Researcher: The binder covers a largely hydrophobic surface of the pollen allergen Aln g 1, formed by helices, loops and the face of a sheet.

The target sequence is: MGTKKISQHLETMVSPSRLFKILITESQEVLPKFKNLIKSVEIVQGHEIAAGCVVKTTFPDGAPFKFMTHRIDAIDNENYMCNYTLIDGDVLGEKVEKVCYEIKLEASANGGCKIKLDIEYHSKGDAEITNKETEMGTEQALRLYKAYEEYIIAHPSIFT

The starting design, a 64-residue minibinder, is: MFSADEILALIFKYALWAPSMYFVGELKGKEILERVEKSEKKFREIIKELLEEVEEEEKKKKKK

The two are predicted to dock like this:
Amino acid sequence: MGTKKISQHLETMVSPSRLFKILITESQEVLPKFKNLIKSVEIVQGHEIAAGCVVKTTFPDGAPFKFMTHRIDAIDNENYMCNYTLIDGDVLGEKVEKVCYEIKLEASANGGCKIKLDIEYHSKGDAEITNKETEMGTEQALRLYKAYEEYIIAHPSIFT
Amino acid sequence: MFSADEILALIFKYALWAPSMYFVGELKGKEILERVEKSEKKFREIIKELLEEVEEEEKKKKKK
Repeated sequence: MGTKKISQHLETMVSPSRLFKILITESQEVLPKFKNLIKSVEIVQGHEIAAGCVVKTTFPDGAPFKFMTHRIDAIDNENYMCNYTLIDGDVLGEKVEKVCYEIKLEASANGGCKIKLDIEYHSKGDAEITNKETEMGTEQALRLYKAYEEYIIAHPSIFT
Repeated sequence: MFSADEILALIFKYALWAPSMYFVGELKGKEILERVEKSEKKFREIIKELLEEVEEEEKKKKKK
């Protein structure tokens, strides 16, 4: 019934073409290598990352969530845009029907990119999603990302 | 050994998951939020260990 929208803006020294590859097109091959954090990533509908495909990520025992299933709604490799929807998973629960995402990458002047992540939470029934509930998550994500970005910049020999 | 791209993929993907993870923790309550925070701590420890390992290898090269 209700809809709550938030936006998150990030910036990185990684180029938009490289970042789009590792986040959207190649992540299903890379993430399972981190066995302590990700159990599997599987394309359960379709044969490659493209509009209409469905991707299921499973997590090891003891993680806060068991799985997340996303459908790719649209992908634009030329403009570094992807729309995708969380359609199943224990993230959704009783109060959330689905979560719609749009990620867009734009080149920045220094060779990196600017990242815009739009998140749209769709609640079930009369459930209400507050600004406080959504803003904490984006604040924590921003703090996490900035800490690692600063580290990456400080150690170019590791990441170049 | 993990490559720079593999480490970057993990960092960025976790950062993109974090808004939804914390959102659900806030929505579902303290027990779930504590599990989300514990997962973030585990993630930070793994990344710290990977970065320390690479730094130690660079340090050994410079001493030689």

Modeller: All structures and binding outcomes here are computed, and none is measured. Substituted residues belong to the binder, and those they touch to the target. Each round is compared with the running best.

Researcher: Round one is W17M+K28Y. W17 packs against target L31, I38, T57, F59 and M68, and K28 hydrogen-bonds to D90's backbone. Would the complex be more or less stable?

Modeller: Less stable, by prediction. No reliable pose emerges, so contacts cannot explain it, though methionine may underfill tryptophan's space.

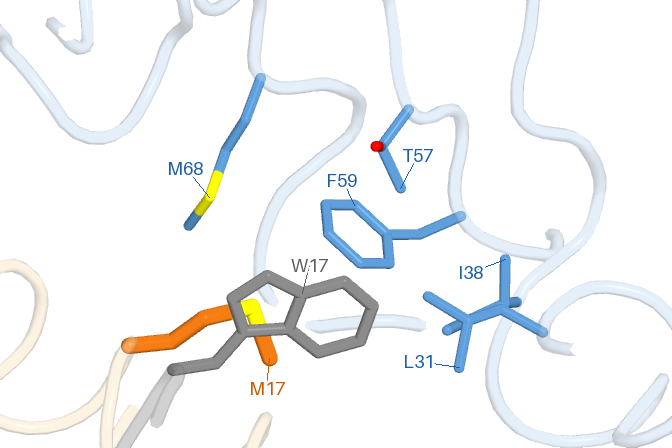
W17M near target L31, I38 and F59, with old side chains gray, new ones orange and target residues blue. In every panel, a dashed line is a polar contact in that particular model; the discussion ignores those that don't recur across predictions.

Researcher: F2 rests on target K33 and F34, E6 salt-bridges K33, and E58 grazes S157. Would F2W+E6D+E58D hurt the grip?

Modeller: Yes, predicted binding weakens. W2 finds no lasting partner, and both aspartates only brush the target. Shortening E6 may cost its salt bridge.

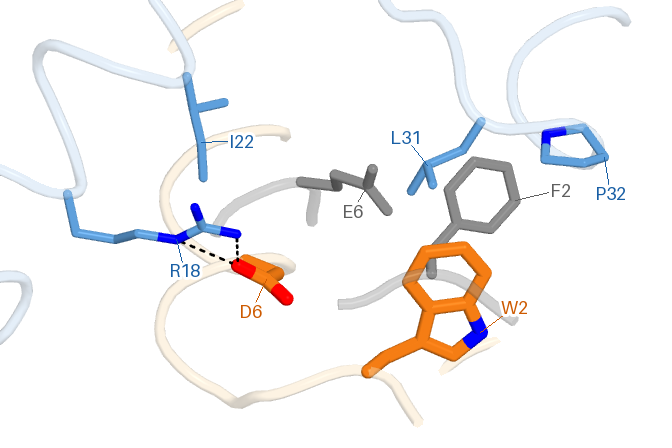
E6D and F2W near target R18 and L31, with the old binder overlaid on the new pose.

Researcher: F12 contacts target T12, L19, L23 and Y145, while L16 contacts L23, I103 and L117. Does F12I+L16A strengthen binding?

Modeller: Yes, greatly in the prediction, making this the running best. I12 meets target L10, L19 and L23, and A16 skims the sheet. Smaller side chains may let the first helix seat better.

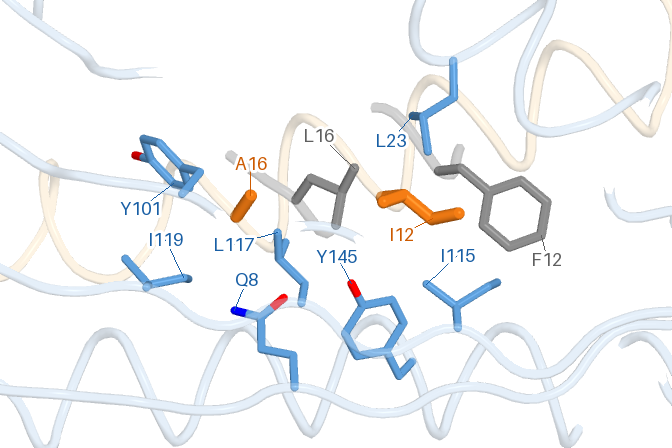
F12I and L16A near target L23, Y101 and L117.

Researcher: Y22 lies on target M136, G137 and Q140, L33 on M136, and L50 on F34. Is Y22L+L33K+L50Q likely to be harmful?

Modeller: Yes, it is expected to be very harmful. With no dependable pose, I can only suspect that polar residues suit the leucines' greasy sites poorly.

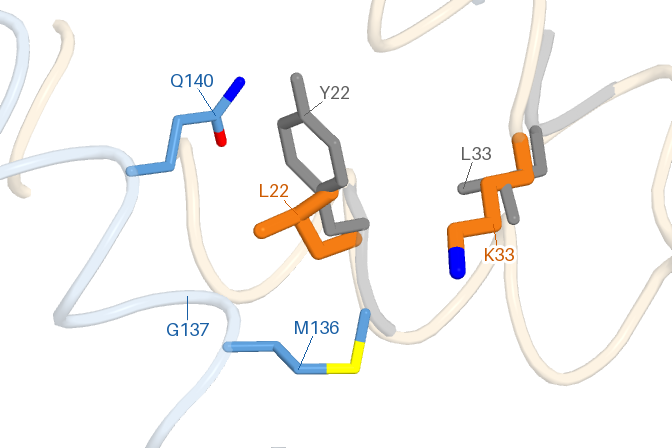
Y22L and L33K near target M136, G137 and Q140.

Researcher: L8 touches target T12, V14 and Y148, and L50 touches F34. Should L8Q+L50M go into affinity maturation?

Modeller: No, it seems to undermine predicted binding severely. M50 keeps F34. Q8 hydrogen-bonds to T12, but burying its amide among V14, I152 and F159 is probably costly.

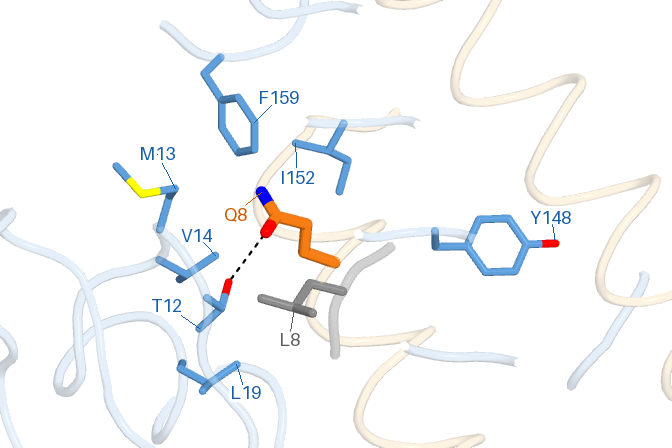
L8Q near target T12, V14 and F159.

Researcher: L10 packs against target F34, F23 against V96, I129 and E133, and E55 hydrogen-bonds to Y151. How stable is the complex with L10R+F23W+E55Q?

Modeller: Much less stable, as modelled. R10 salt-bridges target E29 but brings charge beside L31 and F34, perhaps unfavorably. W23 trades I129 for Y121, and Q55 loses the hydrogen bond.

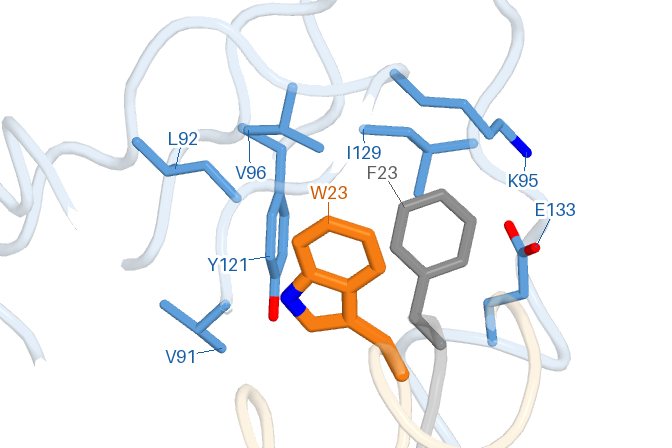
F23W near target V96, Y121 and I129.

Researcher: M21 touches target F65, and F43 touches L37 and L144. Would M21L+F43H hurt the grip?

Modeller: Yes, predicted binding drops sharply. L21 adds P64, but H43 loses L144, and binder S20 loses its hydrogen bonds to Y121. Histidine may be too polar here.

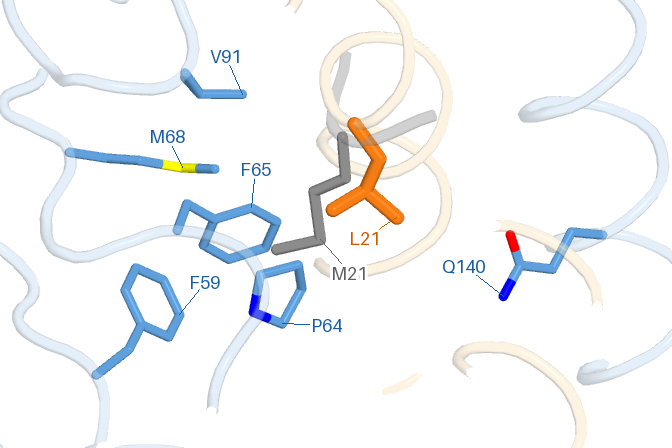
M21L near target P64 and F65.

Researcher: I32, in the second helix, has no persistent target contact. Does I32M strengthen binding?

Modeller: Yes, predicted binding improves, giving a new running best. M32 reaches target P64 and F65, probably because its longer, flexible chain spans the gap to that loop.

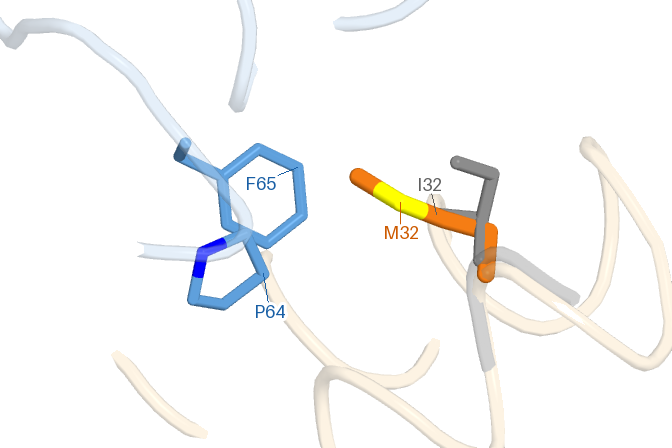
I32M beside target P64 and F65.

Researcher: E6 touches target V30 and F34 and salt-bridges K33, while L8 touches T12 and Y148. Is E6F+L8M likely to be harmful?

Modeller: Yes, severely so in the prediction. F6 trades the salt bridge for hydrophobic packing, and M8 shifts toward V14, I152 and F159. Q8 sat there too, so leaving Y148 may matter.

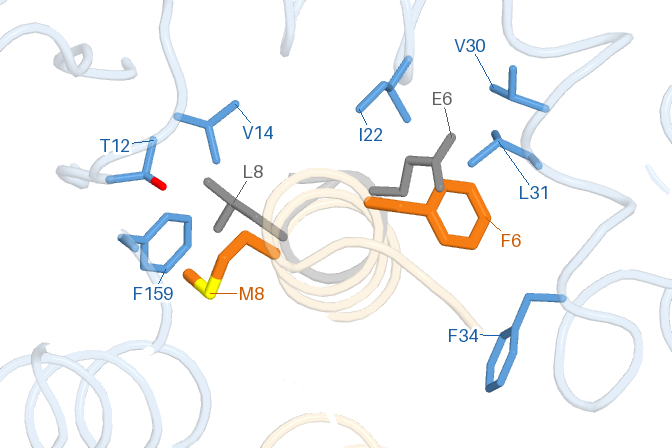
E6F and L8M near target V14, V30 and F34.

Researcher: I11 meets target Y145 and Y148, A16 meets Y101, and F23 meets K95, V96, I129 and E133. Should I11F+A16D+F23I go into maturation?

Modeller: No, computed binding suffers badly. F11 swaps Y145 for L144, and I23 moves to Y121 and T134. D16 hydrogen-bonds to Y84, but burying its charge against the sheet is a plausible penalty.

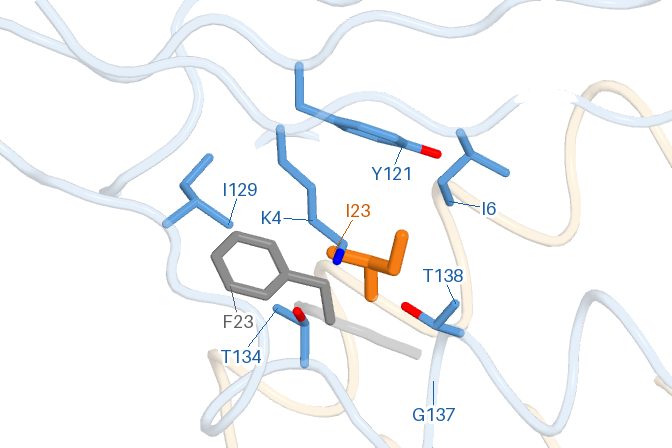
F23I near target Y121, I129 and T134.

Researcher: S20 hydrogen-bonds to target Y121 through side chain and backbone. Would S20T make the complex more or less stable?

Modeller: About equally stable, by prediction, so S20 stays. Threonine keeps the hydroxyl and the bonds, and its extra packing on Y121 apparently adds little.

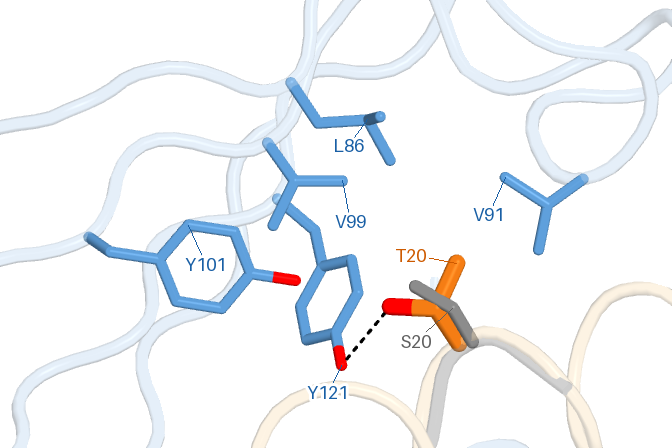
S20T near target Y101 and Y121.

Researcher: L10 touches target F34, W17 touches I38, F59 and M68, and G25 has no regular partner. Would L10F+W17M+G25V hurt the grip?

Modeller: Yes, the predicted loss is large. F10 adds L31, L37 and I38, V25 stays unpartnered, and M17 keeps only M68. That again suggests underfilling, although W17M is never tested alone.

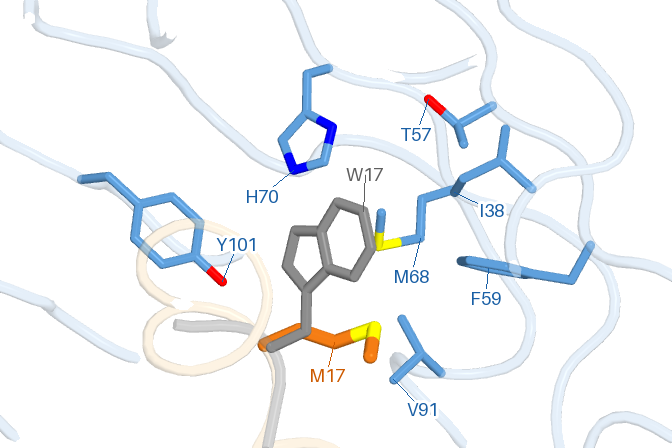
W17M near target I38, F59 and M68.

Researcher: L51 sits against target Y151 and I158. Does L51V strengthen binding?

Modeller: No, modelled binding gets weaker. V51 keeps Y151 but exchanges I158 for H155. Branching near the backbone may suit this helical site poorly.

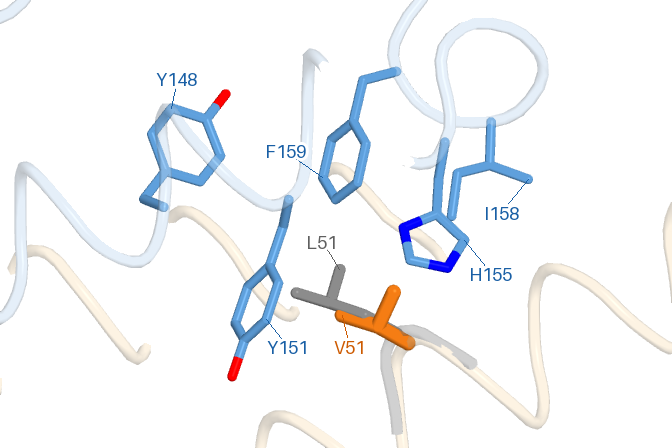
L51V near target Y151, H155 and I158.

Researcher: R35 packs against target P64 and hydrogen-bonds to the G62 and A63 backbone. Is R35K likely to be harmful?

Modeller: No, it is predicted to be neutral, and R35 stays. Lysine keeps only the packing, suggesting those hydrogen bonds contribute little.

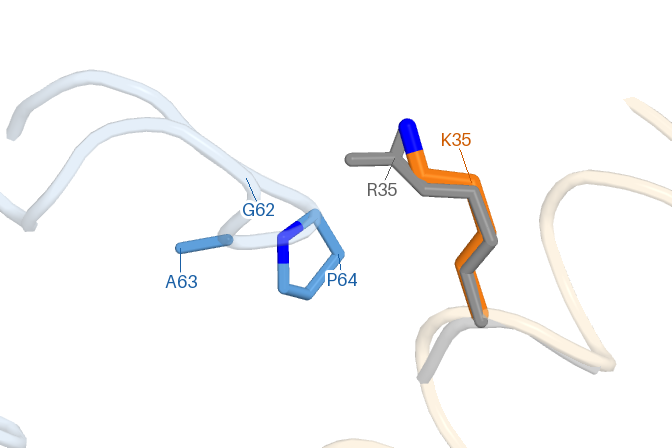
R35K beside target G62, A63 and P64.

Researcher: I12 contacts target L10, L19 and L23. Should the reversion I12F go into maturation?

Modeller: No, it seems to undermine predicted binding. The ring reaches further, to I103, I115, L117 and Y145, yet binder Y14 and A15 lose hydrogen bonds. Its bulk may displace the helix, and isoleucine probably explains part of round three's gain.

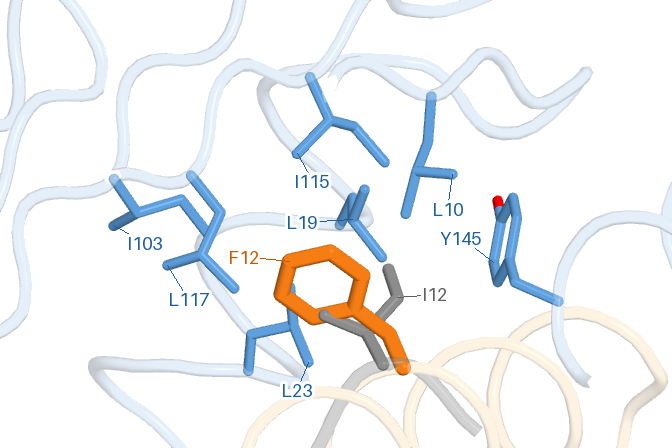
I12F near target L23, I115 and Y145.

Researcher: M32 touches target P64 and F65, and L51 touches Y151 and I158. More or less stable with M32L+L51I?

Modeller: Less stable, as computed. L32 loses the loop and I51 loses I158, consistent with methionine's reach and leucine's shape both mattering.

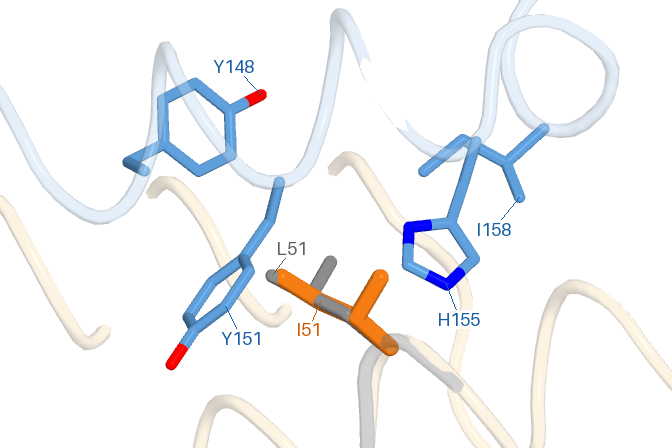
L51I near target Y151 and I158.

Researcher: E6 salt-bridges target K33, and F23 lies against K95, V96, I129 and E133. Would E6K+F23Y hurt the grip?

Modeller: No, predicted binding holds steady, and the running best stands. K6 packs against I22, L31 and F34, while Y23 keeps most partners. The salt bridge therefore looks replaceable.

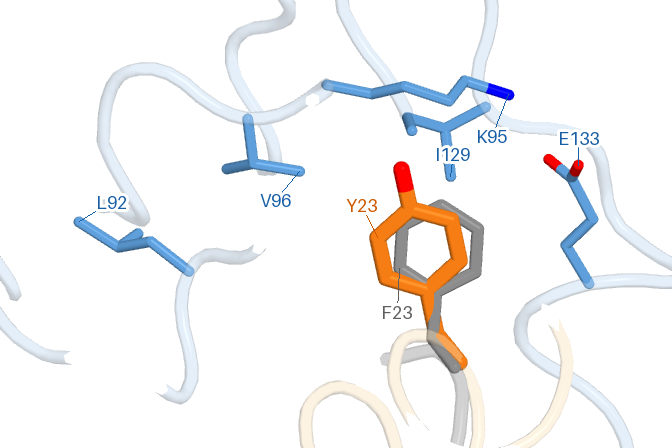
F23Y near target V96, I129 and E133.

Researcher: F23 has those same partners, E26 grazes target E133 and M136, and I46 touches L37. Does F23V+E26Q+I46T strengthen binding?

Modeller: Yes, it strengthens predicted binding and becomes the running best. V23 meets I129, E133 and T134, and T46 keeps L37. Q26 hydrogen-bonds to E133's backbone and may relieve repulsion from that glutamate, but no substitution can be credited alone.

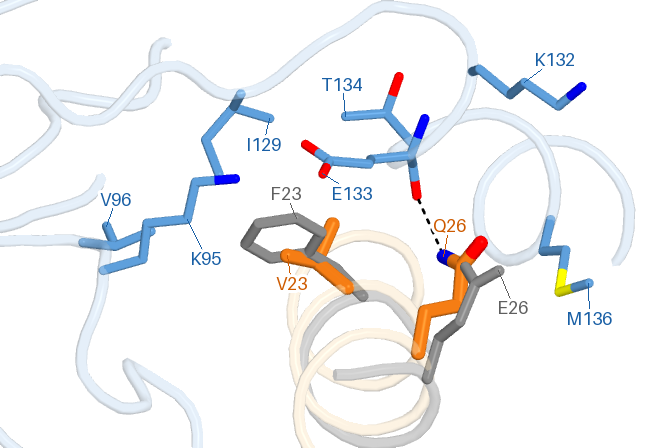
F23V and E26Q near target I129, E133 and T134.

Researcher: P19 rests on target I6 and G137. Is P19E likely to be harmful?

Modeller: Yes, the predicted harm is large. E19 hydrogen-bonds to target Q8, Y121 and T138, but binder A16 loses its bond to Y101. The new bonds probably cannot repay burying a charge and losing proline's shape.

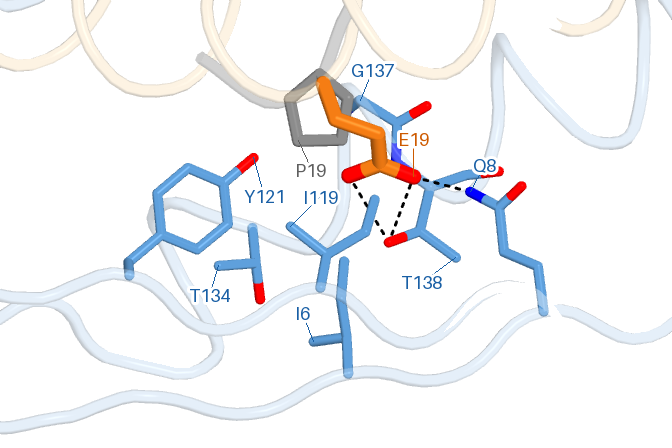
P19E near target I6, Q8 and T138.

Researcher: Which design is best overall?

Modeller: The one carrying F12I+L16A+F23V+E26Q+I32M+I46T, which has a confidently modelled interface and far better predicted binding than the start.

Its sequence is: MFSADEILALIIKYAAWAPSMYVVGQLKGKEMLERVEKSEKKFRETIKELLEEVEEEEKKKKKK

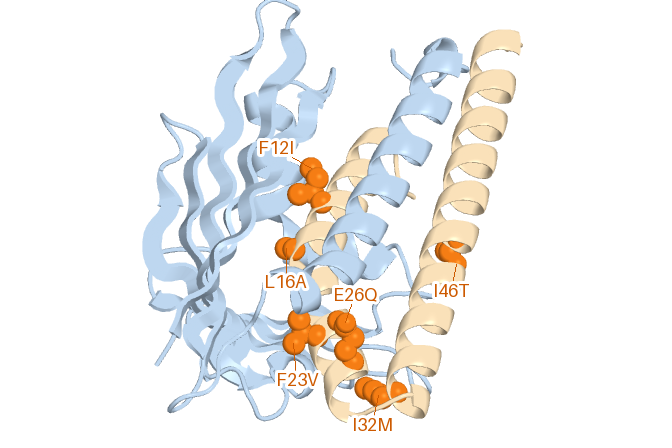
The final complex, target pale blue and binder pale orange, with changed side chains as orange spheres.

Researcher: What does this target want from a binder?

Modeller: The predictions favor a first helix with closely fitted hydrophobic side chains: isoleucine at 12 against target L19 and L23, proline at 19, and probably leucine at 8, alanine at 16 and tryptophan at 17. Serine or threonine at 20 bonds to target Y121, and valine at 23 with glutamine at 26 appears to suit the E133 region.

On the second helix, they favor methionine at 32 for target P64 and F65, leucine at 51 beside Y151, and probably phenylalanine at 43. Positions 6 and 35 seem to tolerate lysine. They disfavor bulk at 12, valine or isoleucine at 51, and charge at 19 and probably 16, even when it brings new hydrogen bonds.